Interviewer: A phenylalanine sits among leucines at the binding site of our target, the RNA polymerase sigma factor YlaC from Pirellulaceae. The binder is a 73-residue minibinder.

The target sequence is: MEDSATPAWIDAAIEQYEAPLLRYAQHFVFDLESARDVVQDTFLKLCKQSENEMRPKLAKWLFTVCRNRAIDVCRKESRMKVAPEDQISDQLVARADDSMNPMLAIEKVETAEGLLQHVSRLPDQQQEVLRLKFQGGLTYREIAEVTGLSSSHIGVILHTAITKLRQRMVPE

The starting binder is: QSIAQRFLQALIELKEVYEETGDVSREEASKKLSSYMDRFMELLDKEEKGDDEEELEEFLEEMEEEVRRRRRR

Folding the sequences together gives this model.
């Protein structure tokens, strides 16, 4: 265990990105434990990188590595699960999202993260792009590189998603 | 802590302040919040073209100052 020797820039990256990366990973995997493992793997890989090389591309790199690992884990989880458990896991992931369960969402949204959870009913692609932009701080070009979509497509997705956020923020 | 995250937080706080104080009508609050959202998307598109990184930061600072001004009341 070399955690006691963790460089300050790694600690700062964890402080800034751990929660956004966790929520992003949860989009792909069936349970919180798997998402935590994905994020830990991502930071372990970051520990092997040079601070100077990472500084200009840190967020993009983190979300790219996280996405790739989460997809790999998702594929393994799908192959290992029997059909009823697959359906249960999908429902559990959906129920962990407070914005999809009216019994748990009794208060008005009071934080940016809470607002993003309210729009989790957005199509999967819109949710992914929103998190990459708003929590990852990535440019349209960087999001395009992470997702494989075009930069103009990212712009359209963001404008569509913001329109839906407007419906939540602005009374009729 | 991204600029986009700061925008969402400031927007939520403005909505709360407008609702709590009643200083502006419901229609005025709706127009102001919509205007902030439109402006943000416009500035975000400009930033993506490399044109105007300072303008987006200045816009956010104005939003955050407006929240502080209304709460100091």
């Amino acid at each position: 265990m070399e955690d006691s020797a963790t460089p300050a820039w790694i600690d700062a990256a964890i402080e800034q990105y751990e929660a956004p990366l966790l929520r992003y990973a949860q989009h792909f995997v069936f349970d919180l434990e798997s998402a935590r493992d994905v994020v830990q793997d991502t930071f372990l890989k970051l520990c092997k990188q040079s601070e100077n090389e990472m500084r200009p591309k840190l967020a993009k790199w983190l979300f790219t590595v996280c996405r790739n690992r989460a997809i790999d884990v998702c594929r393994k989880e799908s192959r290992m699960k029997v059909a009823p458990e697959d359906q249960i896991s999908d429902q559990l992931v959906a129920r962990a999202d407070d914005s999809m369960n009216p019994m748990l969402a009794i208060e008005k949204v009071e934080t940016a993260e809470g607002l993003l959870q309210h729009v989790s009913r957005l199509p999967d692609q819109q949710q992914e792009v929103l998190r990459l932009k708003f929590q990852g701080g990535l440019t349209y070009r960087e999001i395009a590189e992470v997702t494989g979509l075009s930069s103009s497509h990212i712009g359209v997705i963001l404008h569509t998603a913001i329109t839906k956020l407007r419906q939540r923020m602005v009374p009729e | 802590q991204s600029i986009a995250q700061r925008f969402l937080q400031a927007l939520i706080e403005l909505k709360e302040v407008y609702e709590e104080t009643g200083d502006v009508s419901r229609e005025e609050a709706s127009k102001k919040l919509s205007s902030y959202m439109d402006r943000f998307m416009e500035l975000l598109d400009k930033e993506e073209k490399g044109d105007d990184e300072e303008e987006l930061e200045e816009f956010l600072e104005e939003m955050e100052e407006e929240v502080r001004r209304r709460r100091r009341r």

How do they meet?

Designer: The binder's first helix lies against the target's Phe134 and Leu116, while its second runs from the target's Arg166 to Lys133 and Tyr140. All structures and changes in binding here come from computation, with no measurement to confirm them. Each variant is compared with the template, the best design so far.

Interviewer: What does Ser34Met do in the binder's second helix?

Designer: It is expected to hurt. Ser34 has a backbone hydrogen bond with the target's Arg166, whereas methionine rests against Arg166 and Val170 without it. The added greasy contact apparently does not repay that loss.

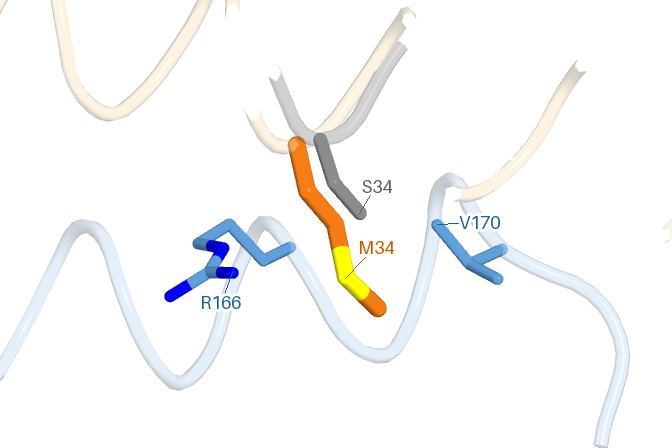
Ser34Met beside target Arg166 and Val170, with the old side chain gray, the new one orange and target residues blue. Dashes in these pictures mark polar contacts in a single prediction; some don't hold up in repeat predictions, and the text doesn't count them.

Interviewer: What about Ser2Thr+Leu8Trp, in the opening loop and first helix?

Designer: Predicted affinity rises sharply, and this becomes the template. Leu8 touches the target's Ala112, Leu116 and Phe134; tryptophan reaches Leu115, Val119, Leu130, Phe134 and Leu165. Position 2 trades a hydrogen bond to the Phe134 backbone for contact with Gly137. The pose shifts, moving the binder's Gln5 onto target residues 135 to 137. A large ring plausibly suits that hydrophobic pocket, but the replacements arrive together, so neither gets sole credit.

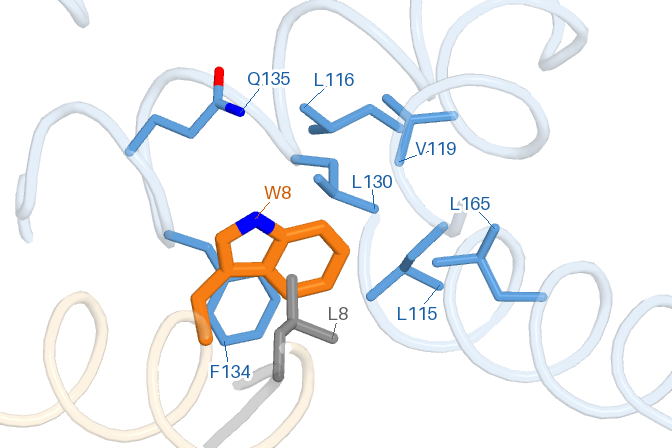
Leu8Trp among target Leu115, Leu116, Val119, Leu130, Phe134, Gln135 and Leu165.

Interviewer: And Trp8Arg+Asp45Asn?

Designer: The calculation strongly disfavors it and finds no reliable placement for the binder. Arginine would bring a charge into Trp8's nonpolar pocket, while asparagine removes the charge from Asp45, which hydrogen-bonds to the target's Tyr140 and His159. Either could be responsible.

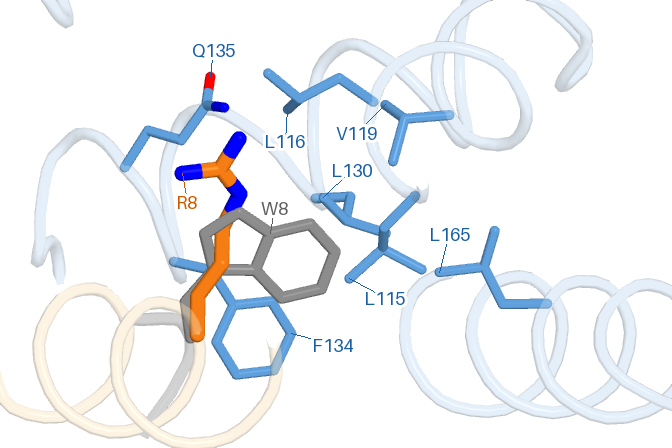
Trp8Arg laid onto the template's pose, near target Leu115, Val119, Leu130, Phe134 and Leu165.

Interviewer: How does Gln1Leu+Asp38Gln fare?

Designer: Computed binding goes down. The binder's Gln1 only grazes the target, and leucine finds no lasting contact. Asp38, in the second helix, forms a salt bridge with the target's Arg166, which glutamine reduces to a neutral hydrogen bond. Losing the charge pair is the likelier cause, even though the binder's Ser34 gains hydrogen bonds to that arginine.

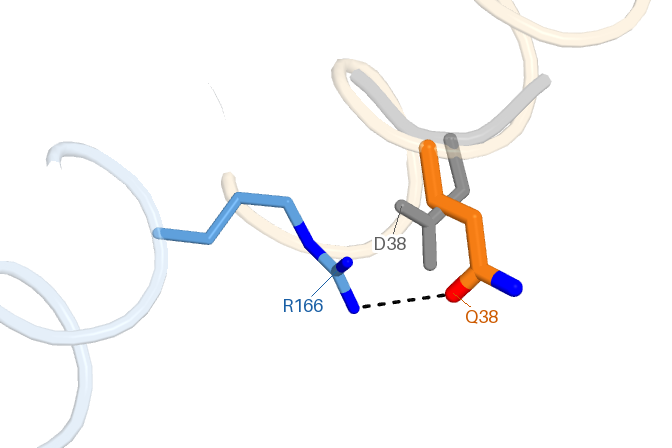
Asp38Gln beside target Arg166.

Interviewer: What happens with Leu44Ile, further along that helix?

Designer: Predicted affinity is essentially unchanged, so the template stays. Leucine lies against the target's Lys133 and Tyr140, and isoleucine keeps only Lys133. The position seems to tolerate either shape.

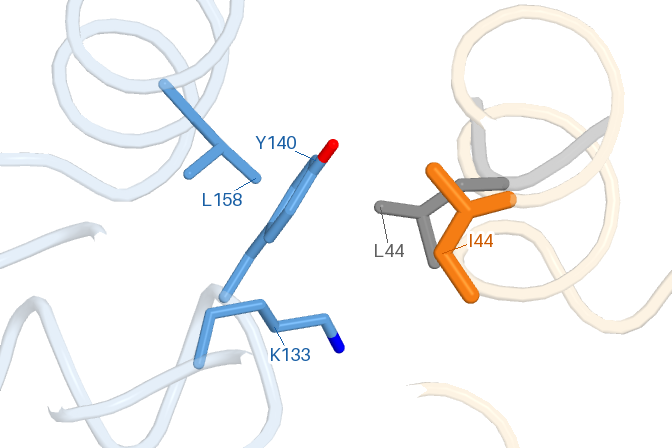
Leu44Ile near target Lys133, Tyr140 and Leu158.

Interviewer: And Lys15Glu+Asp45Asn?

Designer: The pair is expected to reduce affinity greatly. In the first helix, Lys15 hydrogen-bonds to the backbone of the target's Glu113; glutamate instead bonds to the Leu115 backbone and touches Gly114. Asn45 holds neither Tyr140 nor His159, and the binder's neighboring Leu44 loses its contacts too. That suggests this end of the interface loosens, though the charge reversal at 15 may contribute.

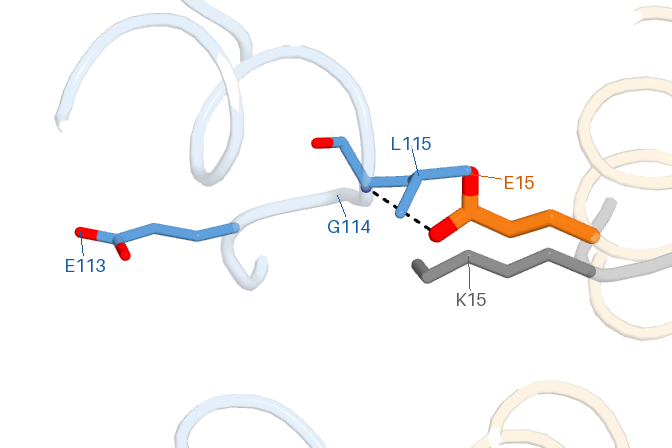
Lys15Glu beside target Glu113, Gly114 and Leu115.

Interviewer: What does Glu48Ala do on its own?

Designer: Computed binding drops steeply. Glu48, late in the second helix, makes a salt bridge with the target's Lys133, lies against Thr139 and Tyr140, and hydrogen-bonds to the Tyr140 backbone. Alanine has neither the reach nor the charge for this, which probably explains why no dependable pose emerges.

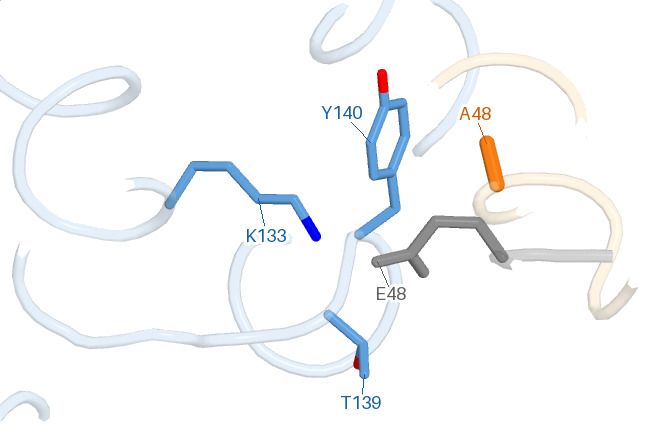
Glu48Ala near target Lys133, Thr139 and Tyr140.

Interviewer: And Asp45Leu?

Designer: It is expected to hurt badly, and the binder's placement again becomes uncertain. Leucine is close to aspartate in size but cannot hydrogen-bond to the target's Tyr140 or His159. This replacement comes alone, so it shows the position matters in itself. Since both Asn45 variants also fare poorly, I infer a preference for the carboxylate.

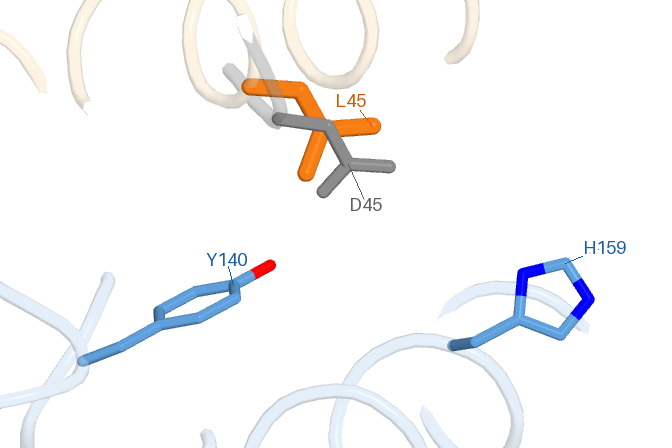
Asp45Leu beside target Tyr140 and His159.

Interviewer: What about Leu11Trp+Glu48Ser?

Designer: Predicted affinity falls a long way, with no trustworthy pose. The binder's Leu11 touches the target's Leu115, and tryptophan might crowd that spot. Serine is polar but short and uncharged, a poor stand-in for Glu48 at the target's Lys133. Losing that glutamate could be enough, as with alanine, so Trp11 cannot be judged separately.

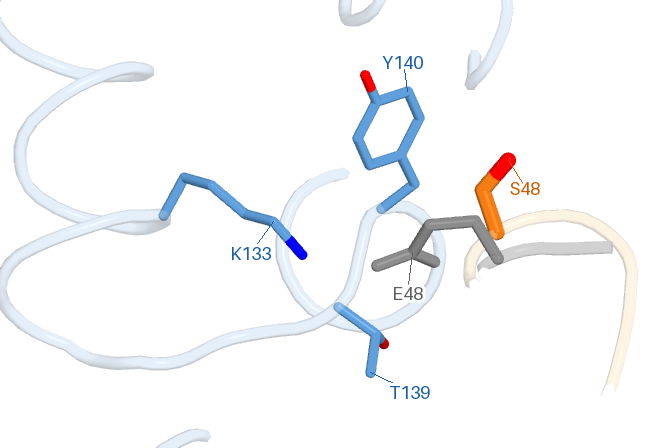
Glu48Ser near target Lys133, Thr139 and Tyr140.

Interviewer: How does Thr2Arg fare?

Designer: It is heavily disfavored by the calculation. Threonine sits against Gly137 in a target loop, while arginine leaves it and touches the target's Gln16. A compact residue may fit beside that loop better, but the contacts hardly explain so large an effect.

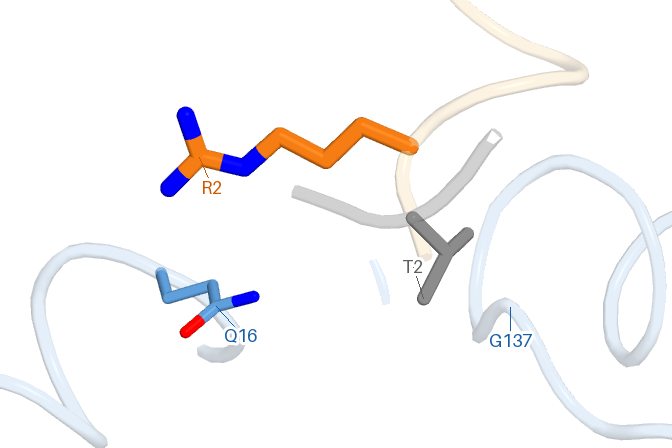
Thr2Arg with target Gln16 and Gly137.

Interviewer: And Ser30Trp, early in the second helix?

Designer: It is expected to enhance affinity, and it joins the template. Serine hydrogen-bonds to the backbone of the target's Met169. Tryptophan bonds to the Arg166 backbone instead and covers Met169, Val170 and Pro171, so it seems to add nonpolar contact while keeping a polar link. The binder's Lys15 also reaches Met169, although its Met37 lets go of the target's Leu165.

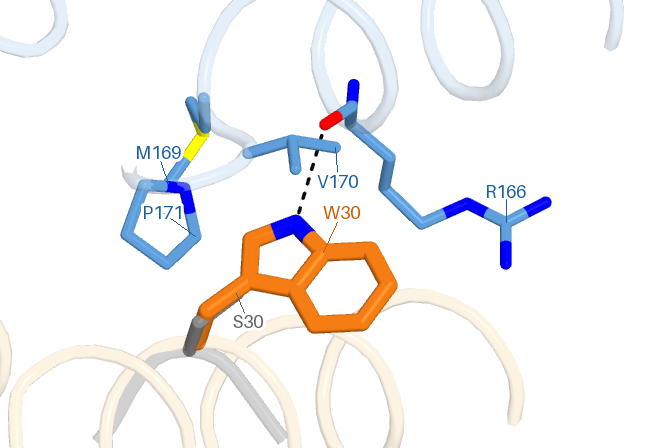
Ser30Trp against target Arg166, Met169, Val170 and Pro171.

Interviewer: What does Ser34Met do on this template?

Designer: Computed binding goes down here too. Serine hydrogen-bonds to the target's Arg166, while methionine merely leans on Arg166 and Leu165. The binder's Trp8 also loses Leu165 and its Lys15 loses Met169, so the longer side chain may disturb the fit nearby.

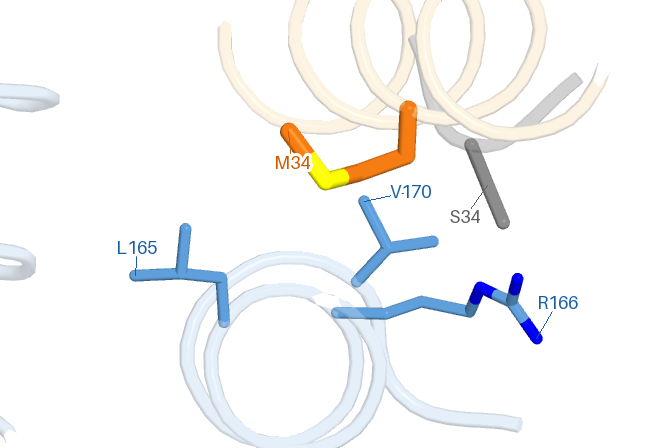
Ser34Met near target Leu165, Arg166 and Val170.

Interviewer: And Glu19Arg, in the first helix?

Designer: The calculation is indifferent, and the template stays. Neither side chain keeps a steady hold on the target, which probably explains why reversing the charge matters so little.

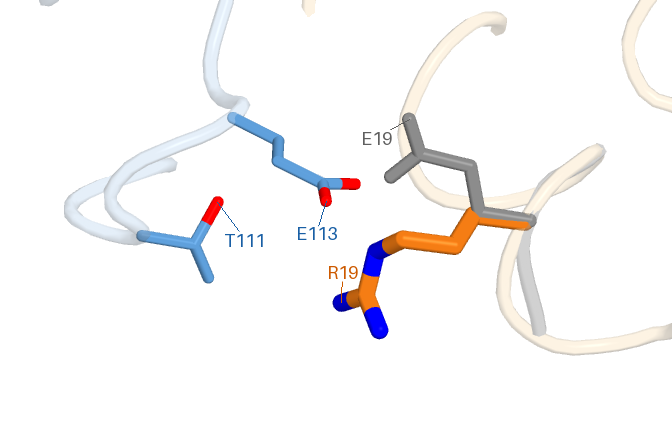
Glu19Arg with target Thr111 and Glu113.

Interviewer: What about Glu19Arg+Ser34Met?

Designer: Predicted affinity falls. The binder's Arg19 just brushes the target's Thr111, and Met34 again gives up the hydrogen bond to Arg166. Given how each behaves alone, methionine is the likely cause.

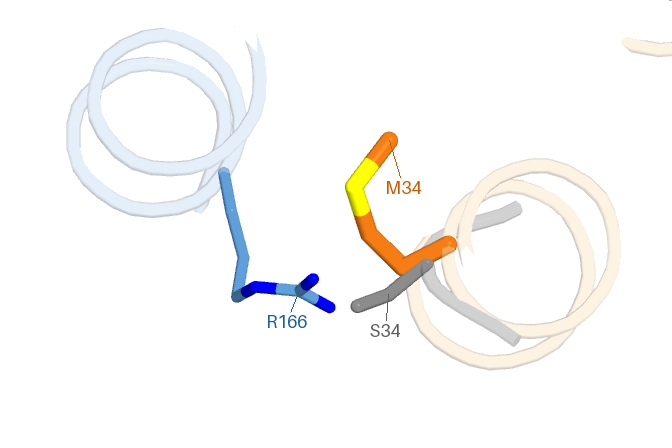
Ser34Met beside target Arg166.

Interviewer: And Lys31Glu+Ser34Met?

Designer: That combination is expected to hurt. Binder position 31 has no lasting target contact with either charge. Met34 lacks serine's hydrogen bond, the binder's Met37 slips off the target's Arg166, and Trp8 once more loses Leu165. The pattern points to methionine, though Glu31 is not examined alone.

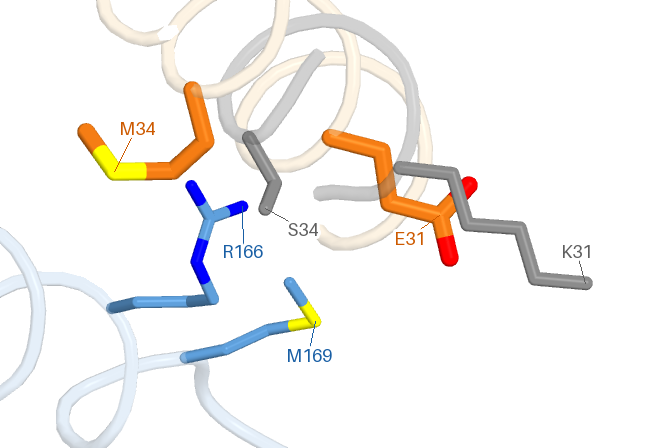
Ser34Met+Lys31Glu near target Arg166 and Met169.

Interviewer: What does Arg26Pro do?

Designer: Computed binding stays about level, and the replacement is not carried forward. Both residues touch the target's Pro171. Proline often disrupts helices, but this position lies near the start of the binder's second helix, where it is more easily accommodated.

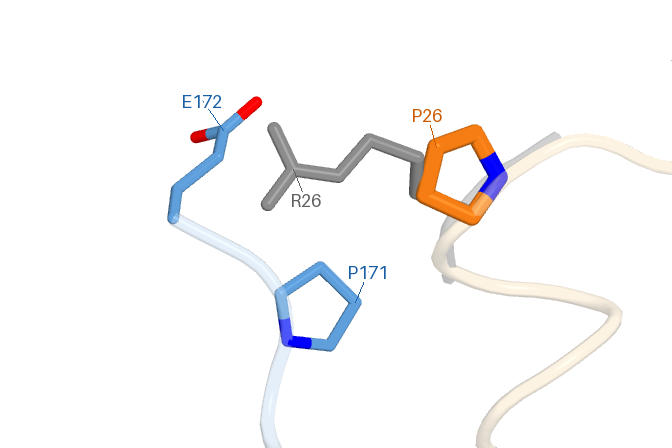
Arg26Pro near target Pro171 and Glu172.

Interviewer: And Trp30Leu?

Designer: It is expected to reduce affinity. Leucine keeps the target's Met169 and Val170 but loses Pro171 and the hydrogen bond to the Arg166 backbone. With serine also behind tryptophan, the position seems to reward a broad surface combined with a hydrogen-bond donor.

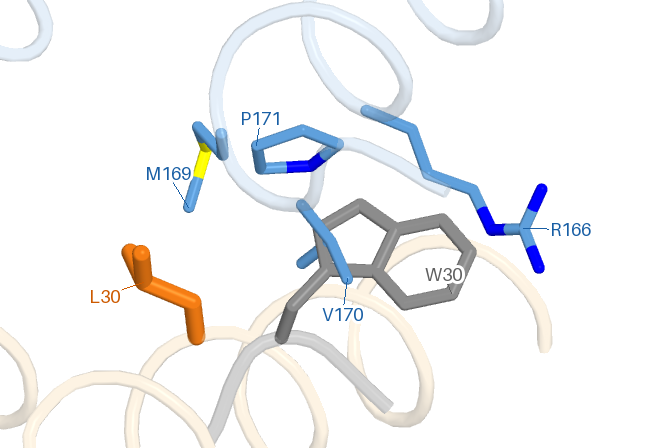
Trp30Leu against target Arg166, Met169, Val170 and Pro171.

Interviewer: Which design comes out best overall?

Designer: The one carrying Ser2Thr+Leu8Trp+Ser30Trp. Its predicted affinity is far above that of the starting binder, and its interface is modelled with confidence.

Its sequence is: QTIAQRFWQALIELKEVYEETGDVSREEAWKKLSSYMDRFMELLDKEEKGDDEEELEEFLEEMEEEVRRRRRR

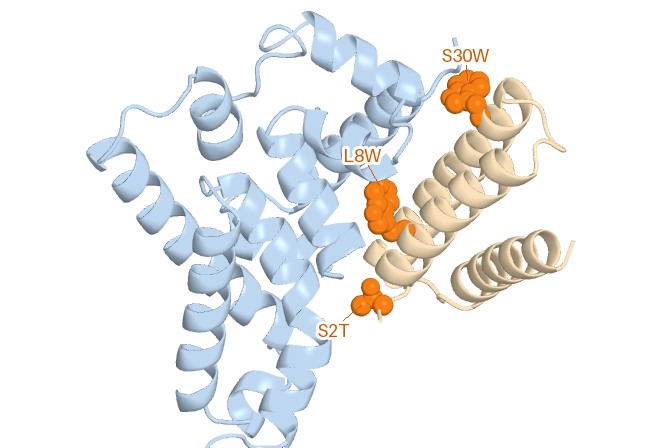
The whole final complex, with the target pale blue, the binder pale orange and the side chains that differ from the start as orange spheres.

Interviewer: So what does this target want from a binder?

Designer: The predictions favor large aromatic side chains at two nonpolar patches. Binder Trp8 occupies the pocket of target Leu115, Val119, Leu130, Phe134 and Leu165, and arrives together with a compact Thr2 beside Gly137. Binder Trp30 covers target Met169, Val170 and Pro171. Along the second helix, they favor polar partners: binder Ser34 and Asp38 for target Arg166, Asp45 for Tyr140 and His159, and Glu48 for Lys133.

They argue most strongly against giving up the acids at binder positions 45 and 48 or putting arginine at 2. Methionine at 34 and leucine at 30 are also disfavored, as, less certainly, are arginine at 8 and a neutral residue at 38. Positions 19, 26 and 44 tolerate the replacements tried, with no predicted gain.